Designing a minibinder for phosphatidylinositol 3-kinase regulatory subunit beta

How does one small protein cover a surface that is oily in one place and charged right next door? That is the problem at this site on the human phosphatidylinositol 3-kinase regulatory subunit beta. Exposed aromatic rings invite nonpolar contact, while a neighbouring loop carries both acids and bases, which are costly to bury without partners.

Here is the target: GPLGSMAGPEGFQYRALYPFRRERPEDLELLPGDVLVVSRAALQALGVAEGGERCPQSVGWMPGLNERTRQRGDFPGTYVEFLGPVALAR

And here is our 89-residue starting binder: MSEKDKKLFEEFIEALKELEEKALELRKKVDEIENPEEIIDEVQKLTREAKDIQKKIMKKVSDPEVKKEIIKYQNKFLKFELEFLKELQ

Here is the predicted structure of the unmutated complex.
């Protein structure tokens, strides 16, 4: 068949379940319902094995992008639920 | 485990216990506080304090196995904090 998908997902989406206010420059503000994107590379740098992206509560603090605000920062993985893989545009 | 890393780990655990005690005091005030968003803000300040303590200790600890234990305890605190937040929602 055609070479549609050449590599695994470049990133993963999560939905915020709880609000998280930005108090520090590195904090990523969350409102319930926000969609966050965390790259595969970021999870690999945290030592998360393949499949571990599905359990953000076991990862702890995660770096990501809030799609609503386009801001980057750190958020607690216990505040989110896993939505699925996503391709990162370049 | 070196005596330095053991002492640092024990100090970390004691600091987290103090934060847990502060969170439990906030829980006792839940029925008295009119604005639940104020309680959420206070609990999140404790979560940030725990992160700061973890970052500071991680810079001083040499043993990778002790670093793993620090991360485990931080995640236990995050889960404890989340259970408290669920009660406010």
């Amino acid at each position: 068949g055609p070479l549609g998908s050449m590599a695994g997902p470049e990133g993963f989406q999560y939905r915020a379940l709880y609000p998280f206010r930005r108090e520090r420059p590195e904090d990523l503000e969350l409102l319930p319902g926000d969609v966050l994107v965390v790259s595969r590379a970021a999870l690999q740098a945290l030592g998360v094995a393949e499949g571990g992206e599905r359990c953000p509560q076991s990862v702890g603090w995660m770096p990501g992008l809030n799609e609503r605000t386009r801001q980057r920062g750190d958020f607690p993985g216990t505040y989110v639920e896993f939505l699925g893989p996503v391709a990162l545009a370049r | 485990m070196s005596e330095k890393d053991k002492k640092l780990f024990e100090e970390f655990i004691e600091a987290l216990k103090e934060l847990e005690e502060k969170a439990l005091e906030l829980r006792k005030k839940v029925d008295e506080i009119e604005n639940p968003e104020e309680i959420i803000d206070e609990v999140q300040k404790l979560t940030r304090e725990a992160k700061d303590i973890q970052k500071k200790i991680m810079k001083k600890v040499s043993d990778p196995e002790v670093k793993k234990e620090i991360i485990k305890y931080q995640n236990k605190f995050l889960k404890f904090e989340l259970e408290f937040l669920k009660e406010l929602q």

Every structure and outcome we will see comes from computation, and nothing has been measured.

The target's aromatic residues here are Tyr18, Phe20, Trp61 and Tyr79, and its charged loop includes Arg21, Glu23, Arg24 and Asp27. The binder lays helix 2 along the loop and Trp61, while helix 4 reaches Tyr18 and Tyr79. Each round swaps binder residues in the incumbent, the best design so far, and is compared with it.

1. We begin with Gln44→Glu / Asp52→Glu / Lys86→Ile, and predicted affinity falls sharply. In the incumbent, Gln44 on helix 2 hydrogen-bonds to the target's Tyr79 and to the backbone of Pro19 and Arg21. Asp52 pairs with target Arg24, and Lys86 rests on target Tyr18. The variant cannot be placed reliably. Glutamate lacks glutamine's hydrogen-bond donor, a plausible cost beside backbone carbonyls, though the other swaps may contribute.

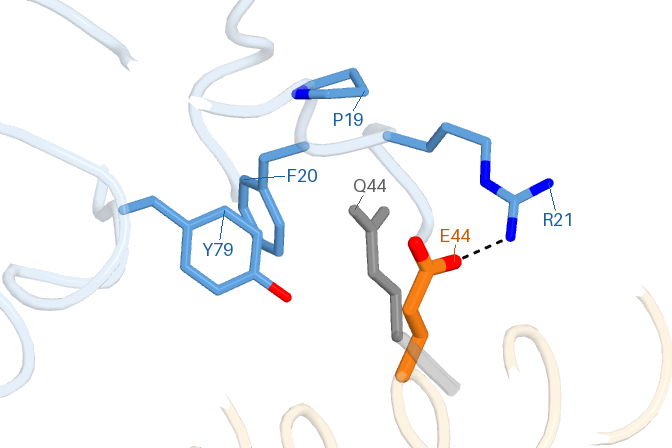
Gln44→Glu by target Pro19, Phe20, Arg21 and Tyr79, with the old side chain gray, the new one orange and the target's residues blue. Throughout, dashed lines are the polar contacts of just the one model drawn; the text goes by what most predictions agree on, which may be fewer bonds.

2. Arg48→Gln / Leu82→Ile scores far below the incumbent. Arg48, on helix 2, lies along the target's Phe20, Glu23 and Arg24, bonds to the Arg21 backbone and forms a salt bridge with Asp27. Leu82, on helix 4, touches target Tyr18 and Thr78. No trustworthy complex emerges, but shorter, neutral glutamine could not keep that salt bridge.

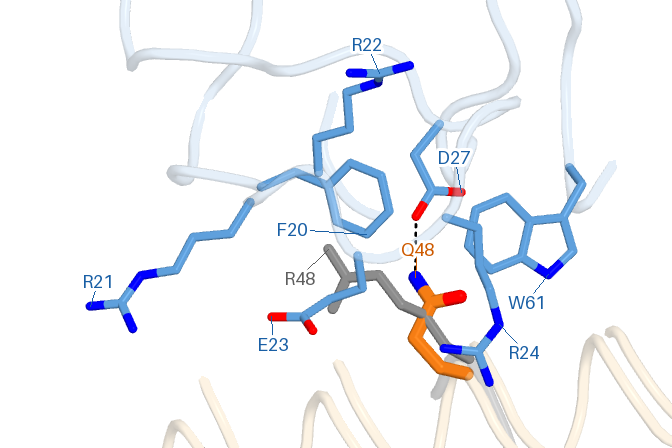
Arg48→Gln beside the target's Phe20 to Arg24, Asp27 and Trp61.

3. With Lys45→Phe / Leu78→Ile, predicted affinity falls a long way. Lys45, on helix 2, has no lasting contact with the target, while Leu78, in the loop after helix 3, sits against target Gly60. The new binding mode is uncertain. An exposed ring or a branch close to the loop's backbone could be unwelcome, but the contacts do not settle it.

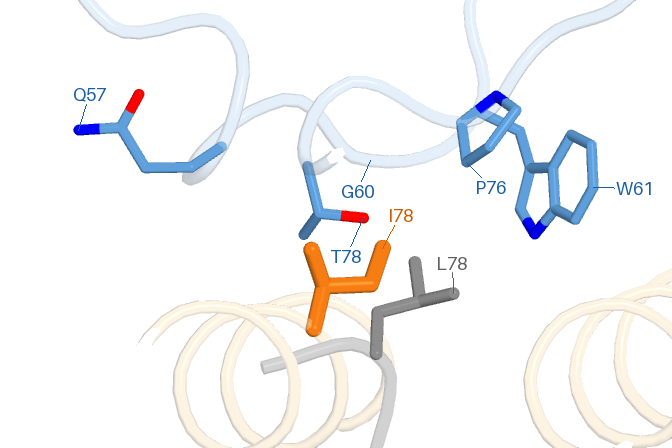
Leu78→Ile near target Gln57, Gly60, Trp61, Pro76 and Thr78.

4. Next is Lys45→Ile / Arg48→Tyr, which scores below the incumbent. Position 45 still makes no steady contact. Tyr48 lies against much the same target residues as the arginine and hydrogen-bonds to Asp27 and the Glu23 backbone, while binder Lys51 picks up a salt bridge to Asp27. Tyrosine fills the space, then, but may be a poor substitute for a positive charge among these acids.

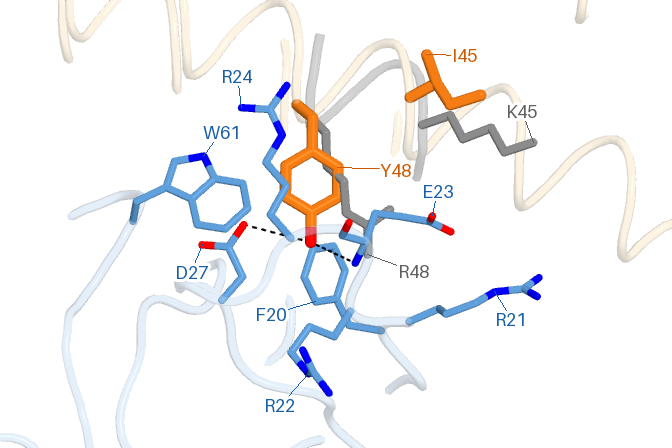
Arg48→Tyr and Lys45→Ile, with target Phe20 to Arg24, Asp27 and Trp61.

5. Predicted affinity falls with Lys45→Arg / Arg48→Asn / Leu82→Ile. The model leaves the binder's position unresolved. Asparagine has neither the reach nor the charge that Arg48 brings to target Asp27, and an arginine at 45 apparently does not compensate. Replacing Leu82 may also disturb the contact with target Tyr18.

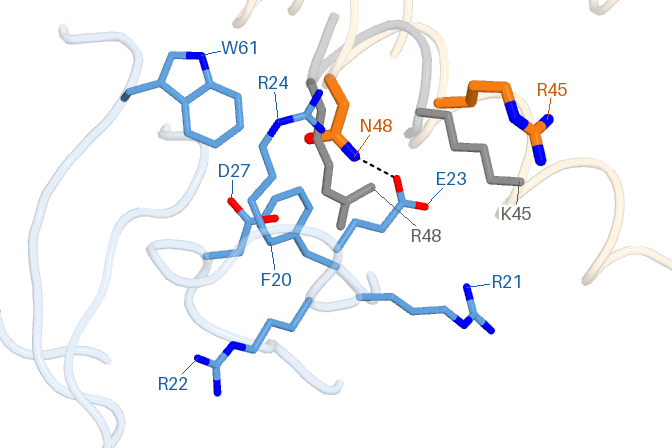
Arg48→Asn and Lys45→Arg near target Phe20 to Arg24, Asp27 and Trp61.

6. Leu78→Ile / Lys79→Glu scores below the incumbent. These loop neighbours start with modest roles: Leu78 meets target Gly60, and Lys79 only grazes target Gln57, Ser58 and Thr78. There is no dependable arrangement to inspect afterward. Isoleucine at 78 recurs from round 3 and is a suspect, but the charge reversal could matter too.

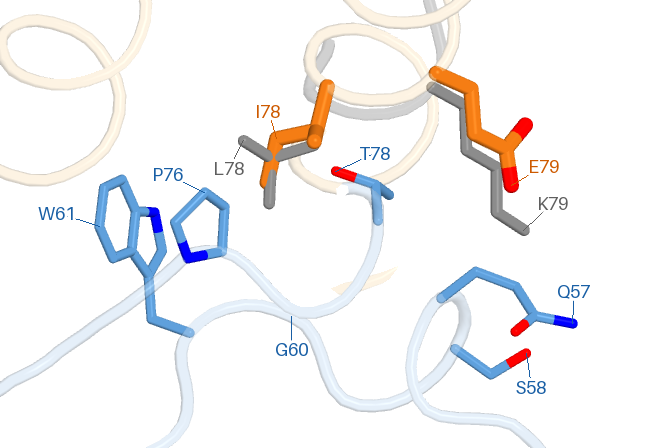
Leu78→Ile and Lys79→Glu, with target Gln57, Ser58, Gly60, Trp61, Pro76 and Thr78.

7. Now take Asp41→Thr / Gln44→Met / Leu82→Glu: predicted affinity falls. The incumbent's Asp41, on helix 2, pairs with target Arg21, and threonine has no charge to do so. Methionine cannot reproduce Gln44's hydrogen bonds, and glutamate brings an acid to where Leu82 meets target Tyr18. With the docking uncertain, any of these could be responsible.

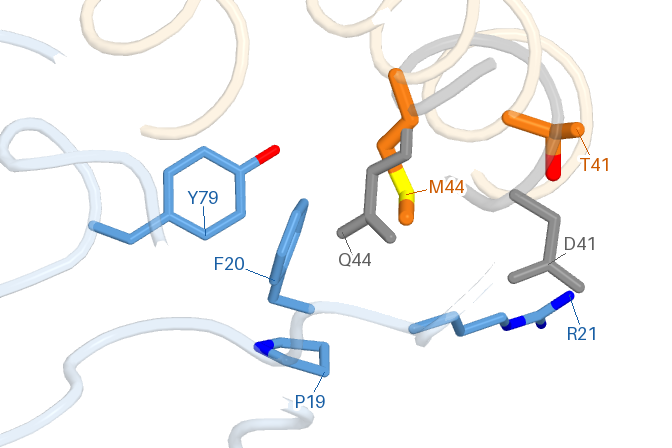
Gln44→Met and Asp41→Thr by target Pro19, Phe20, Arg21 and Tyr79.

8. Ile40→Met / Leu78→Pro scores above the incumbent. Ile40, on helix 2, makes no steady contact, whereas the longer, flexible Met40 reaches target Tyr18 and Pro19. Pro78 gives up target Gly60 and just brushes Gln57 and Thr78. Nearby, binder Thr47 gains target Pro76, Gln44 trades its bond to the Pro19 backbone for one to Glu23, and Arg48 lets go of Phe20 and the Arg21 backbone. Added nonpolar contact or a stiffer loop could explain the gain. Both swaps carry forward.

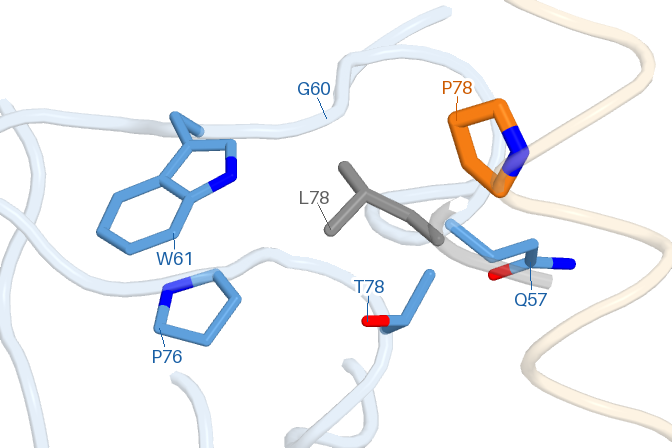
Leu78→Pro near target Gln57, Gly60, Trp61, Pro76 and Thr78.

9. For Gln44→Val / Thr47→Phe, predicted affinity falls steeply. Gln44 now bonds to the target's Glu23 and Arg21 backbone, and Thr47, a helical turn along, fits against target Trp61 and Pro76. The variant finds no convincing placement. Valine cannot make those bonds, and phenylalanine may be too bulky for threonine's space.

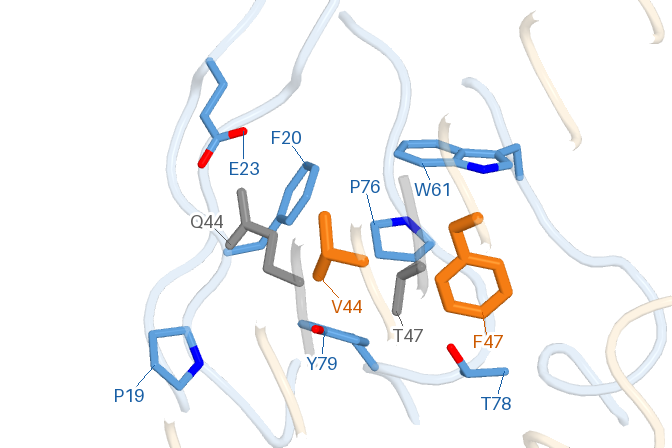
Gln44→Val and Thr47→Phe, with target Pro19, Phe20, Glu23, Trp61, Pro76, Thr78 and Tyr79.

10. With Lys51→Leu / Lys55→Val, both on helix 2, predicted affinity rises. Lys51 leans on target Trp61 and pairs with Asp74. Leucine surrenders that salt bridge but nestles against Gly60, Trp61 and Pro76, a largely nonpolar patch that plausibly suits it better. Position 55 goes from no steady contact to skimming Trp61. The binder also shifts: Thr47 moves from target Trp61 to Tyr79, and Ile71 and Asn75 on helix 3 gain contacts with target Ser58. This is our new incumbent.

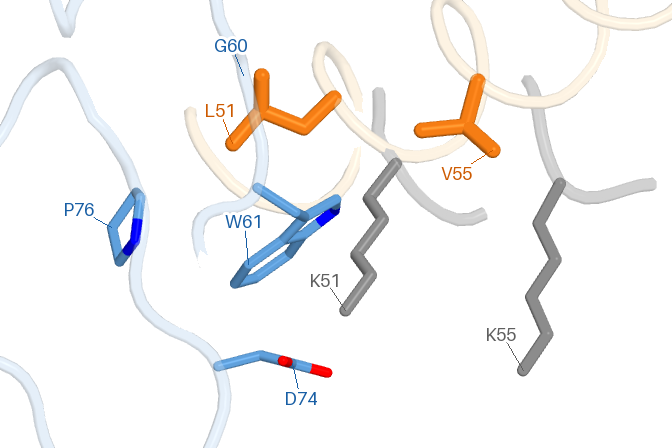
Lys51→Leu and Lys55→Val by target Gly60, Trp61, Asp74 and Pro76.

11. Gln44→Phe / Ile53→Ala scores well below the incumbent, and its placement is doubtful. A phenyl ring cannot supply Gln44's bonds to the target's Glu23 and Arg21 backbone. Ile53, on helix 2, has no regular target contact, so trimming it might instead weaken the binder's own core.

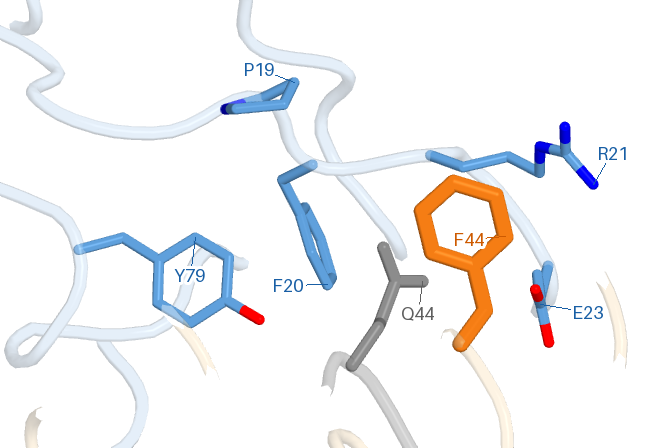
Gln44→Phe near target Pro19, Phe20, Arg21, Glu23 and Tyr79.

12. Glu37→Met / Val43→Phe brings a large fall in predicted affinity. At the start of helix 2, Glu37's salt bridge to target Arg21 goes, and methionine finds no steady partner. Phe43 only grazes target Tyr79, just as valine does. Although binder Asp52 gains a bond to target Trp61, Thr47 loses target Pro76, and helix 4 loses contacts with Tyr18 and Tyr79. Perhaps the extra bulk unsettles how the helices sit.

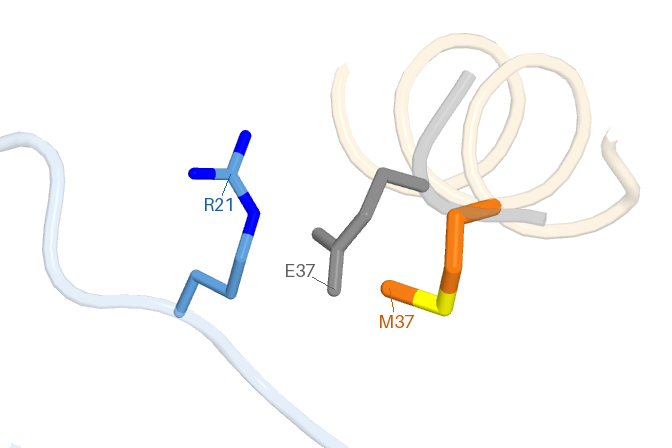
Glu37→Met beside target Arg21.

13. Then comes Leu51→Trp / Asn75→Leu, scoring far below the incumbent. Tryptophan keeps target Trp61 but loses leucine's contacts with Gly60 and Pro76. Leu75 still touches target Ser58, without asparagine's hydrogen bond. Binder Gln44 also loses target Glu23, and Thr47 loses Pro76, which suggests that the large ring props the interface open.

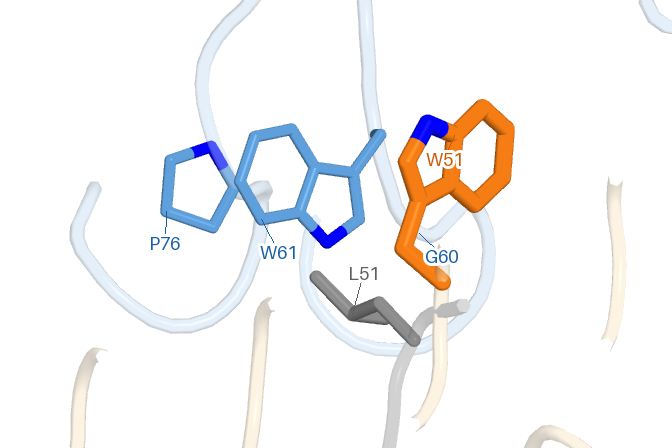
Leu51→Trp with target Gly60, Trp61 and Pro76.

14. Under Gln44→Phe / Lys79→Ile / Leu85→Val, predicted affinity falls heavily. No reliable complex is modelled. Phenylalanine again removes Gln44's polar group, and valine shortens the helix 4 side chain that rests on target Tyr18. Binder Lys79 has no steady contact to lose, so the other swaps are the more obvious suspects.

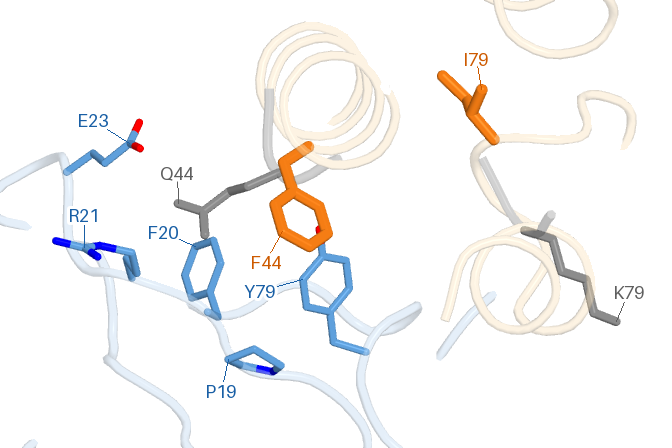
Gln44→Phe and Lys79→Ile, with target Pro19, Phe20, Arg21, Glu23 and Tyr79.

15. Met40→Val / Gln44→Tyr scores a long way below the incumbent. Valine loses methionine's contact with target Pro19 and scarcely reaches Arg21. Tyr44 keeps a bond to the target's Arg21 backbone but loses the Glu23 bond and the Phe20 contact. The binder shifts, making some new contacts but pulling Thr47 off target Pro76 and Tyr79. Hydrogen-bonding ability at 44 may not be enough without the right size.

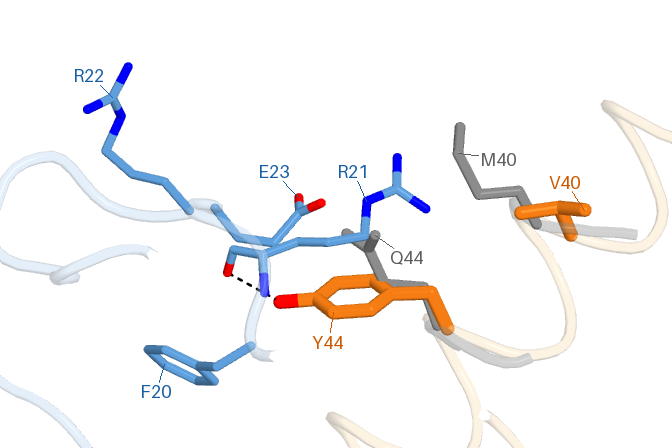
Gln44→Tyr and Met40→Val by target Phe20, Arg21, Arg22 and Glu23, with the old binder laid onto the new pose.

16. With Val55→Lys / Lys79→Ile / Leu82→Val, predicted affinity rises. The restored Lys55 lies against target Trp61, probably using its long carbon chain, where valine hardly reaches. Position 79 stays out of steady contact, and Val82 withdraws from target Tyr18 and Tyr79. Meanwhile binder Met40 moves from target Pro19 to Tyr79, Asp52 bonds to Trp61, and Gln54 bonds to the Val59 backbone. The gain comes despite losing Glu37's salt bridge to target Arg21, and may reflect a better seating of helix 2. All three swaps stay.

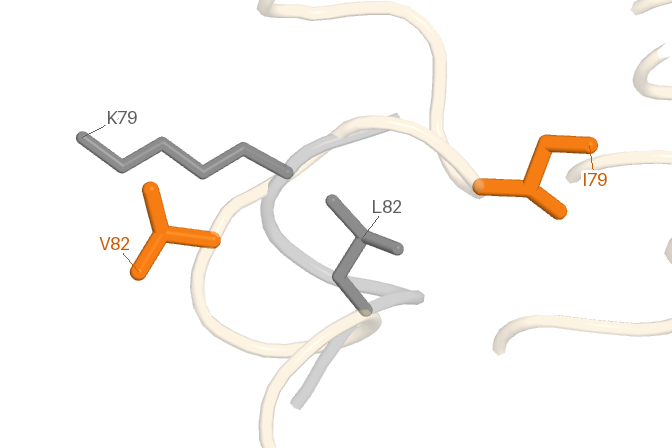
Leu82→Val and Lys79→Ile, with the old binder laid onto the new pose and no target residue close enough to draw.

That last design is the best overall, scoring far above the start with a confidently predicted interface. Its net changes are Ile40→Met / Lys51→Leu / Leu78→Pro / Lys79→Ile / Leu82→Val.

Here is its sequence: MSEKDKKLFEEFIEALKELEEKALELRKKVDEIENPEEIMDEVQKLTREALDIQKKIMKKVSDPEVKKEIIKYQNKFPIFEVEFLKELQ

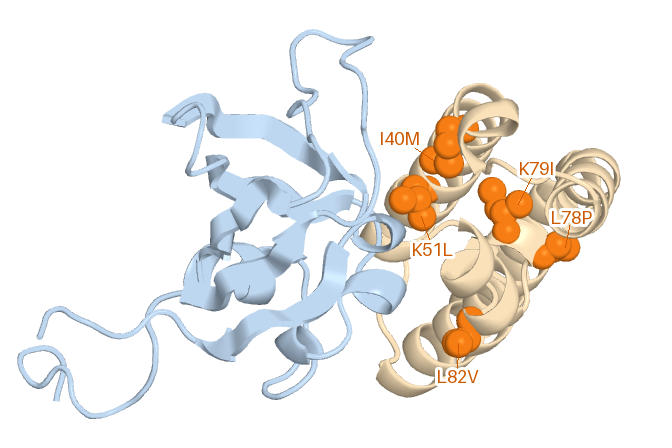
The final complex, with the target pale blue, the binder pale orange and side chains that differ from the start as orange spheres.

So what does this target want? Since no swap is tested alone, the lessons are inferences. Facing the target's charged loop, the predictions favor polar side chains on helix 2: Gln44 to bond with Glu23 and the Arg21 backbone, Arg48 to pair with Glu23 and Asp27 despite nearby Arg24, and Asp52 to pair with Arg24. Every round replacing Gln44 or Arg48 lowers predicted affinity.

On the target's aromatic surface, they favor slim or moderately sized side chains: Met40 against Tyr18 and Tyr79, Thr47 against Pro76 and Tyr79, Leu51 against Gly60, Trp61 and Pro76, and Lys55 along Trp61. At the edges, binder Ile71 meets target Ser58, and the end of helix 4 covers Tyr18, while the loop at 78 fares better in designs with proline than in those with isoleucine. What the predictions argue against is stripping polar groups from the loop's partners and adding large rings at binder positions 43, 44, 47 or 51.